# Mutating an antibody Fv against the YcgL domain protein CODIS_04590

The target, YcgL domain-containing protein CODIS_04590: MTESGLPCWIYRSPRKDEMYLYITREDDFSCVPEALLQRFGNPVRVMEITLTEQRTLAREDIRLVMANLISQGFHLQMPPKMDVDLYLGD

The starting Fv, heavy and light variable domains: VH: QVQLVQSGAEVKKPGASVKVSCKVSGYTEYPETNHWVRQAPGKGLEWMGGFILVLELPIYAQKFQGRVTMTEDTSTDTAYMELSSLRSEDTAVYYCATQFVVRGRYKLIMPWGRGTLVTVSS VL: QSALTQPPSASGSPGQSVTISCTGTSSDVGFFFFRSWYQQHPGKAPKLMIYEVKGRPSGVPDRFSGSKSGNTASLTVSGLQAEDEADYYCSSGGNNFGGWVFGTGTKVTVL

A model of the two together, with the target as the first chain:
Amino acid sequence: MTESGLPCWIYRSPRKDEMYLYITREDDFSCVPEALLQRFGNPVRVMEITLTEQRTLAREDIRLVMANLISQGFHLQMPPKMDVDLYLGD
Amino acid sequence: QVQLVQSGAEVKKPGASVKVSCKVSGYTEYPETNHWVRQAPGKGLEWMGGFILVLELPIYAQKFQGRVTMTEDTSTDTAYMELSSLRSEDTAVYYCATQFVVRGRYKLIMPWGRGTLVTVSS
Amino acid sequence: QSALTQPPSASGSPGQSVTISCTGTSSDVGFFFFRSWYQQHPGKAPKLMIYEVKGRPSGVPDRFSGSKSGNTASLTVSGLQAEDEADYYCSSGGNNFGGWVFGTGTKVTVL
């Protein structure tokens, strides 16, 4: 019955395409700065997921997401950029 | 090629304000965050804050809260940092630096401006 | 406010290796995963050398490498050259709202 993982609820922004907000308690935005929420708009629930270091996310580093959730109670996923590979080395 | 061009050196008296500009050019994608970092003579780097572009949201280091304002003029792609109530210890080179997110993952703070010297003296 | 602790100086002869440590505290607000390293020559802006502990941007020679153990990140400069004489700063954070923290800086001297 014990499971190592971090419960997470994911919401999309109605105002900023492809922007997502991750929190650790359903509909509890108390850890999110008010100024952020004003710009994000009324969050729209997308999914519930349990995060582990073994899970792969399509557009985020799972370790970054878990670290932000643990340290500040939320994670903000920014919209993807058109890729410019000039700054990544081998 | 991304370039960050900063405004020229300034000399100010204590109690005055200074506004440093940083024009960003050379990208087809906009940066995620414009950061401001200062360096007093002979000292290390000190983060002052940043402006998250897509949110139009400034985030300030606690030390500067109440004295600093960071803005962006999207029509000219120019970031601004204004520091008020200047003191002699605010004498420093002020850098802008641009944060990109590449492939939706990697957060790189890569191009830096050349710096703007602000001298605060009586 | 937390700082990342670095040795104030390090030195080596040409061709040798120099390793610089960067140690945070258990109470750091930044995520250790995001340790970065910057090189700064006198009168110049910092230049990104290493991101996310060990990633190397295009144009940075492969003799610059990064590693991490616990709360300590390390930068190793192998095959030391005269142009490597500079100040080196580690950093952590620069993510969403956690802030950005710089190390105390290390002056590398090439003998």

In the starting model, the Fv covered a site made of helices and loops. CDR-H2 lay against target K16, M19, L36 and R39, while CDR-H1 and CDR-H3 followed the C-terminal stretch from M78 to L88. The light chain met target R63, L64 and F74.

All structures and binding effects here were inferred by computation, and none was observed experimentally. Binder residues are marked heavy or light and numbered sequentially along each chain. Each mutant was built on, and compared with, the parent sequence, meaning the best design up to that point.

## Light F97V

Light F97, in CDR-L3, rested against target L36 and F74. Carrying F97V, the binder was predicted to attach less firmly, and the parent was kept.

The mutant could not be placed reliably on the target. Valine is hydrophobic but short, and probably could not span the patch that the phenyl ring had covered.

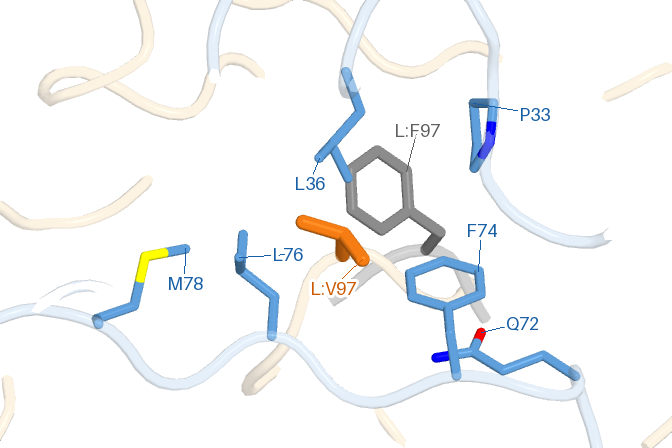
Light F97V near target P33, L36 and F74, with the old side chain gray, the new one orange and target residues blue. Here and below, any dashes link polar atoms that lie close in one sampled model; some don't hold up in repeat predictions, and the text doesn't count them.

## Heavy P31V

Heavy P31, in CDR-H1, had no consistent contact with the target. The P31V form was predicted to perform better than the parent, and replaced it.

Heavy V31 made a backbone hydrogen bond to target K81. Heavy Y30 took over from heavy E29 against target M82, heavy Y27 reached target L86, and heavy V2 hydrogen-bonded to target Y87. Removing proline frees a backbone amide and relaxes the chain, which may have let the whole loop settle differently.

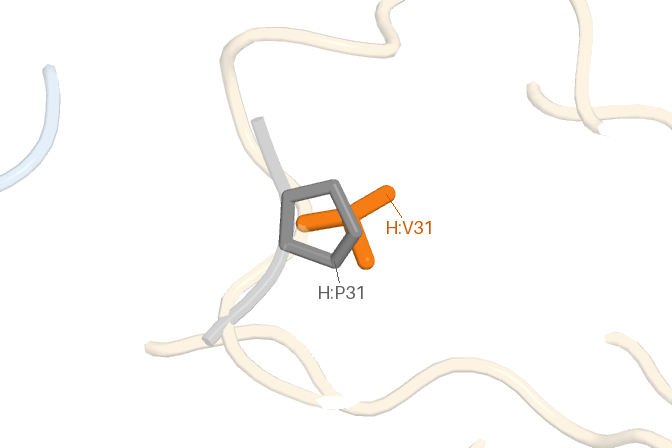
Close-up of heavy P31V, with no target residue near enough to be drawn.

## Heavy E29S/Y30A/R105K

In CDR-H1, heavy E29 grazed target K81, and heavy Y30 lay against target M82 and V84. Heavy R105, in CDR-H3, had no regular partner. Once the three mutations were introduced, the modelled interaction strengthened, and this became the parent.

Heavy S29 and A30 only brushed the region of target K81 and M82, while heavy K105 settled against target E60, a reasonable neighbor for lysine. Light S58 gained target L88, but the new contacts of heavy V2 and Y27 disappeared. The tyrosine at heavy 30 was evidently dispensable in this combination, although no single mutation can be given the credit.

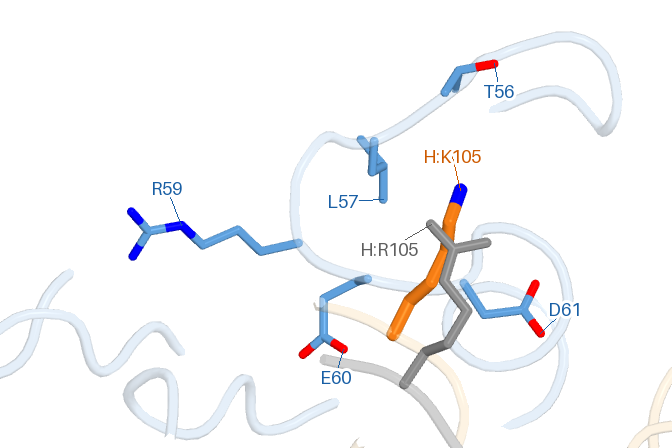
Heavy R105K beside target R59, E60 and D61.

## Heavy I52R/G104R with light S58G

Heavy I52, in CDR-H2, contacted target M78, and heavy G104 skimmed target R59. Light S58, in CDR-L2, lay against target Y87 and L88. With all three changed, the binder was predicted to attach far less firmly, so the parent stood.

No dependable pose emerged. One arginine put a charge against a methionine, the other added bulk and positive charge near target R59, and the glycine removed a contacting side chain. Any of these could have contributed.

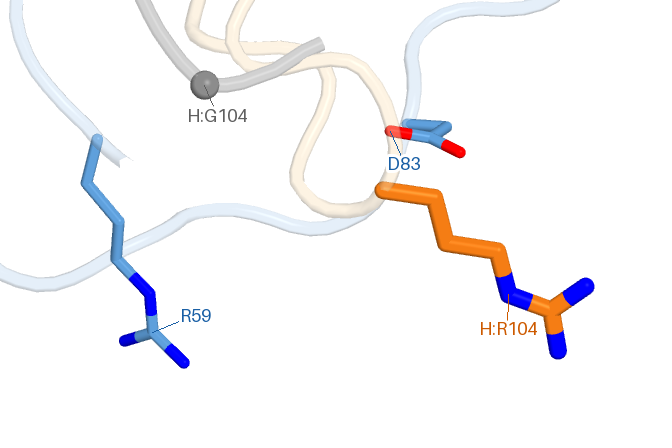
Heavy G104R superimposed on the parent pose, with target R59 and D83.

## Light S58N

This mutation again concerned the serine beside target Y87 and L88. The S58N form performed on a par with the parent in the prediction and was not carried forward.

Light N58 kept both contacts and added a main-chain hydrogen bond with target Y87. Heavy G104 bonded to target D83, and light F33 and F34 met target R63 and L64. The contacts do not explain why these additions brought no benefit.

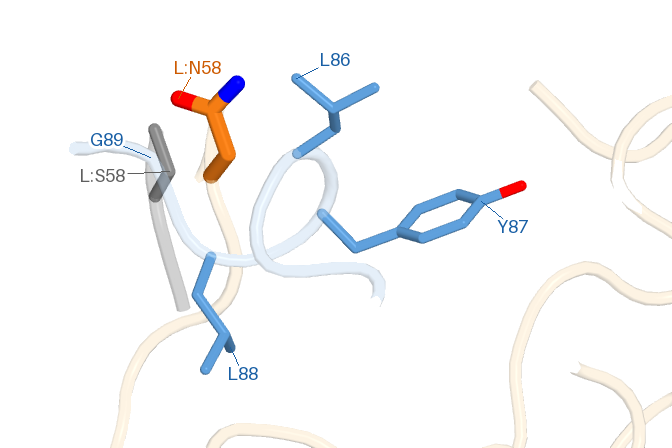
Light S58N alongside target L86, Y87 and L88.

## Heavy F100I with light R35N

Heavy F100, in CDR-H3, touched target V84, and light R35, in CDR-L1, touched target L64. After both mutations, the computed interaction was essentially unaltered, and the parent was retained.

Neither new residue held a steady contact, and heavy K105 left target E60. CDR-H3 compensated, perhaps, with heavy V101 reaching target K81, heavy R103 reaching target L88 and heavy G104 bonding to target D83. Neither large side chain appeared essential.

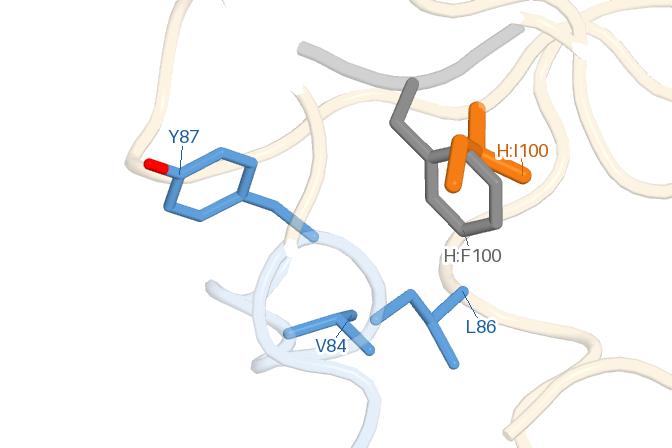
Heavy F100I with target V84, L86 and Y87.

## Heavy I52K

Here the isoleucine against target M78 was changed alone. Carrying I52K, the binder was expected to attach less firmly, and the mutation was dropped.

Heavy K52 found no stable partner, and gains elsewhere, including heavy L55 against target L76, did not make up for it. The methionine probably favors a nonpolar neighbor, which would also fit the earlier mutant containing heavy I52R.

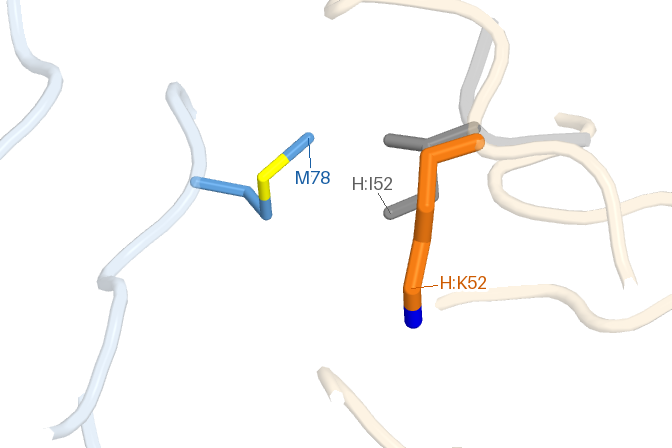
Heavy I52K next to target M78.

## Light F32M/G98S

Light F32, in CDR-L1, made only glancing contact with target E53, while light G98, in CDR-L3, formed a backbone hydrogen bond to target Q72. The double mutant was predicted to match the parent, which stayed in place.

Light M32 had no lasting contact, and light S98 lost the bond, merely brushing target N68 and Q72. Heavy V2, R103 and M110 picked up contacts at target Y87 and L88, while light S58 let go of L88. The ring and the bond were either minor contributors or offset by these changes.

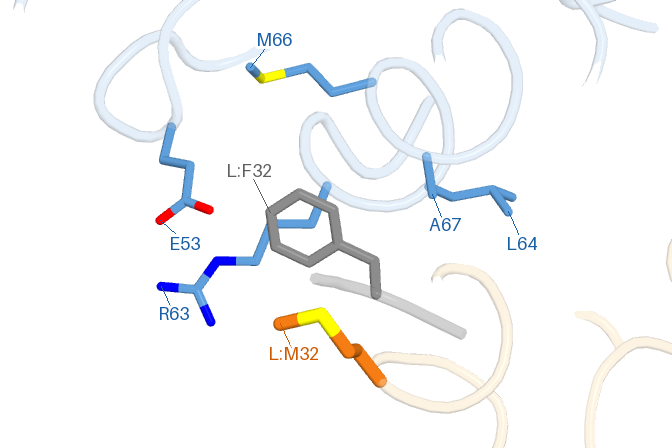
Light F32M with target E53, R63, L64 and A67.

## Heavy R103K

Heavy R103 had formed a salt bridge with target D85 in the starting model, but by now only grazed target D83. With R103K introduced, the modelled interaction remained about the same, and arginine was kept.

Heavy K103 made no persistent contact, while light F33 and F34 again met target R63 and L64. A charge-preserving swap at such a loosely engaged position probably had little to disturb.

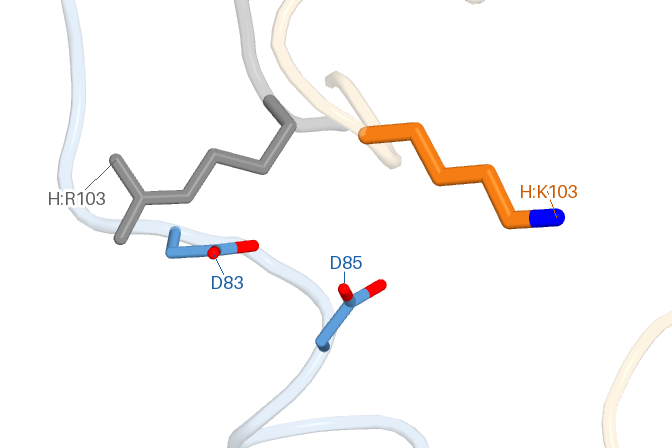
Heavy R103K near target D83 and D85.

## Heavy V54E/F100V

Heavy V54, in CDR-H2, made a backbone hydrogen bond to target K16 and touched target P79. Heavy F100 lay against target V84. Carrying V54E/F100V, the binder was predicted to attach more firmly, and it became the parent.

Heavy E54 kept the bond and extended across target K16, M19, M78 and P79. Heavy V100 still reached target V84, and heavy V101 gained target K81. Glutamate's longer chain and its charge near a lysine plausibly helped, although no salt bridge was seen and the two mutations were not separated.

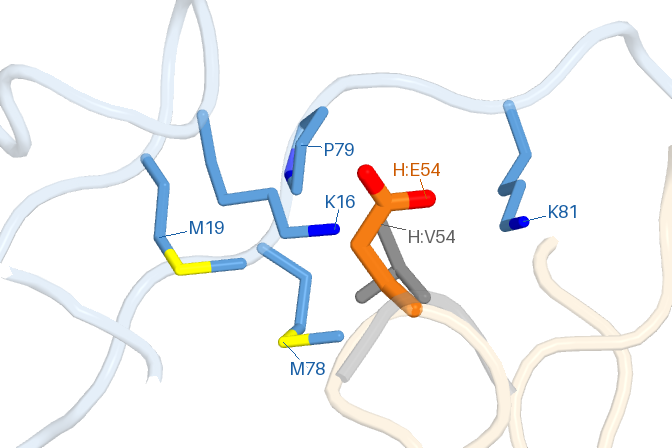
Heavy V54E among target K16, M19, M78 and P79.

## Heavy L55E with light N95K

Heavy L55 lay against target M19 and R39, with a backbone hydrogen bond to R39. Light N95, in CDR-L3, lightly touched target L64, N68 and H75. This form was predicted to perform far worse than the parent and was discarded.

It gave no trustworthy pose. Despite the nearby arginine, this spot may need leucine's nonpolar surface, and the mutation also made heavy 54 to 56 a run of glutamates. The lysine at light 95 may share the blame.

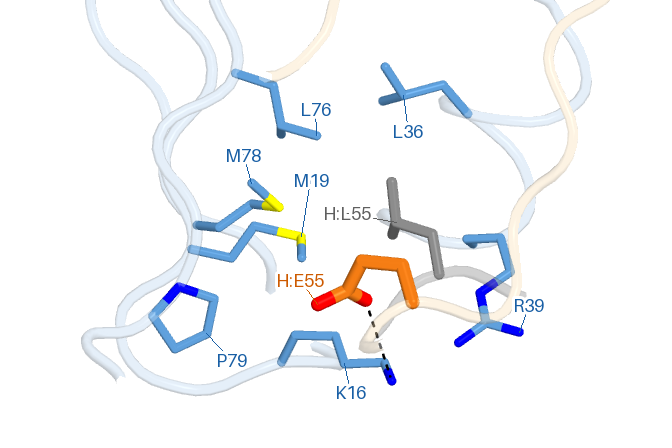
Heavy L55E with target K16, M19, L36 and R39.

## Heavy L57P with light G30A/N95T

Heavy L57 rested on the target helix bearing A35, L36 and R39. Light G30 had no regular contact, and light N95 sat at the fringe of the site. Once these mutations were introduced, the computed interaction weakened greatly, leaving the parent unchanged.

The complex could not be modelled with confidence. Proline would remove leucine's reach and could distort CDR-H2. However, light N95 was altered in both this and the previous mutant, so it may matter more than its slight contacts suggested.

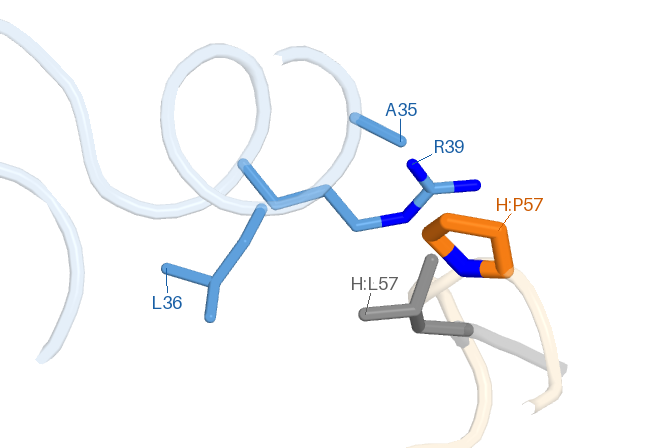
Heavy L57P superimposed on the parent pose, with target A35, L36 and R39.

## Heavy M110F with light F33D

Heavy M110, in CDR-H3, contacted target L86, and light F33, in CDR-L1, leaned on target R63. With both mutations, the binder was predicted to attach more firmly, and both were carried forward.

Heavy F110 covered target V84, L86 and Y87, and light L48 and P57 also closed on L86. Light D33 formed a salt bridge with target R63. A broader ring suits that hydrophobic stretch and a carboxylate suits the arginine, but their separate contributions are unknown.

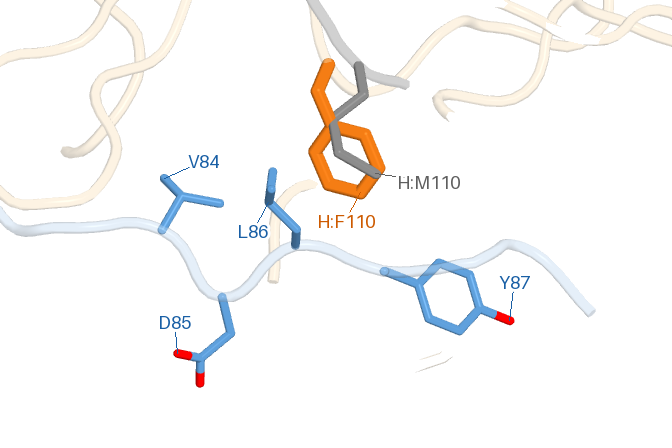
Heavy M110F against target V84, L86 and Y87.

## Heavy E32Q/G104L

Heavy E32, in CDR-H1, touched target M78 and K81, and heavy G104 made a backbone hydrogen bond to target D83. The E32Q/G104L form was predicted to perform worse than the parent and was not kept.

The pose shifted. Heavy Q32 retained only target M78, and heavy L104 touched target D83 without the bond. Heavy V101 lost its main-chain bond with target V84, and heavy Y27 and Y106 lost target M82 and D61, while heavy V102 and R103 gained target L88. Removing the charge near K81, crowding a glycine position, or both could have been responsible.

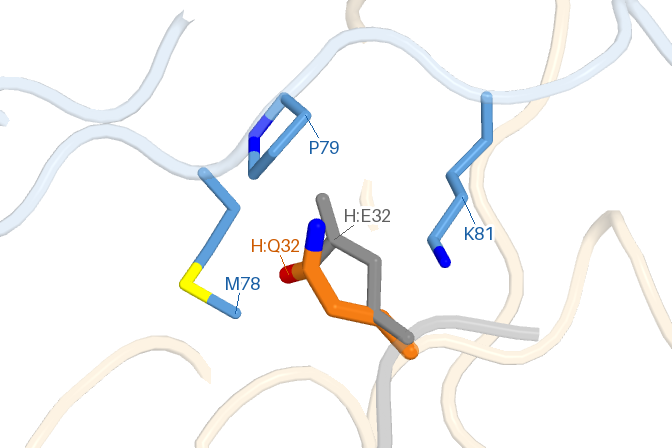
Heavy E32Q with target M78, P79 and K81.

## Heavy L55G

This mutation removed the side chain lying against target M19 and R39. With L55G introduced, the modelled interaction weakened sharply, and the parent was retained.

Heavy G55 lost the target, backbone bond included. Heavy L53 moved onto target M19 and M78, while heavy I52 lost M78 and heavy E54 lost both M19 and its bond to target K16. The leucine therefore seemed to position the whole loop, consistent with the mutant containing heavy L55E.

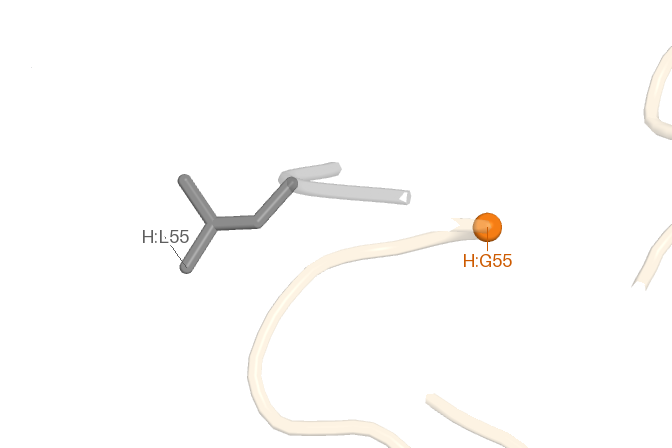
Heavy L55G with the parent superimposed on the mutant pose, and no target residue near enough to be drawn.

## The resulting design and the target's preferences

The best design carried heavy E29S/Y30A/P31V/V54E/F100V/R105K/M110F and light F33D. It was predicted to bind far better than the starting Fv, with moderate confidence in the modelled interface.

Its sequence: VH: QVQLVQSGAEVKKPGASVKVSCKVSGYTSAVETNHWVRQAPGKGLEWMGGFILELELPIYAQKFQGRVTMTEDTSTDTAYMELSSLRSEDTAVYYCATQVVVRGKYKLIFPWGRGTLVTVSS VL: QSALTQPPSASGSPGQSVTISCTGTSSDVGFFDFRSWYQQHPGKAPKLMIYEVKGRPSGVPDRFSGSKSGNTASLTVSGLQAEDEADYYCSSGGNNFGGWVFGTGTKVTVL

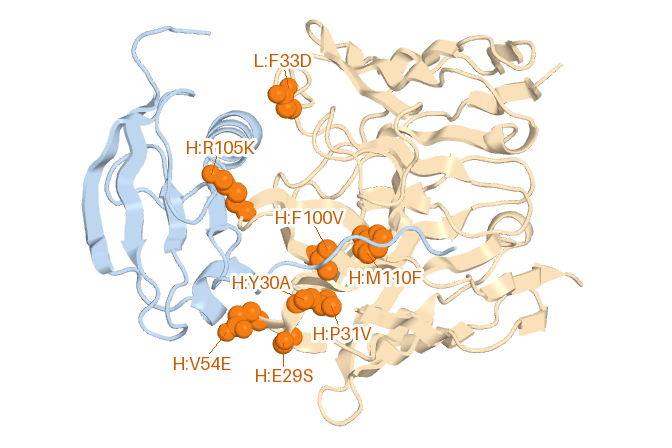
The whole final complex, with the target pale blue, the binder pale orange and side chains that differ from the start as orange spheres.

The predictions favor nonpolar anchors, most clearly leucine at heavy 55 against target M19 and R39, isoleucine at heavy 52 against target M78, and phenylalanine at light 97 against target L36 and F74. They also favor valine over proline at heavy 31, where the backbone bonded to target K81.

With less certainty, because the mutations came in groups, they favor a hydrophobic surface for target V84, L86 and Y87, supplied by heavy F110 and V100. They likewise favor acidic residues facing the target's basic ones: heavy E54 at K16, heavy E32 at K81 and light D33 at R63. Heavy L57, heavy G104 and light N95 are best preserved until tested alone, whereas heavy 103 and light 58 tolerated conservative swaps.

Above all, the predictions argue against shrinking the nonpolar anchors or putting charge into them, even when an opposite charge lies nearby on the target.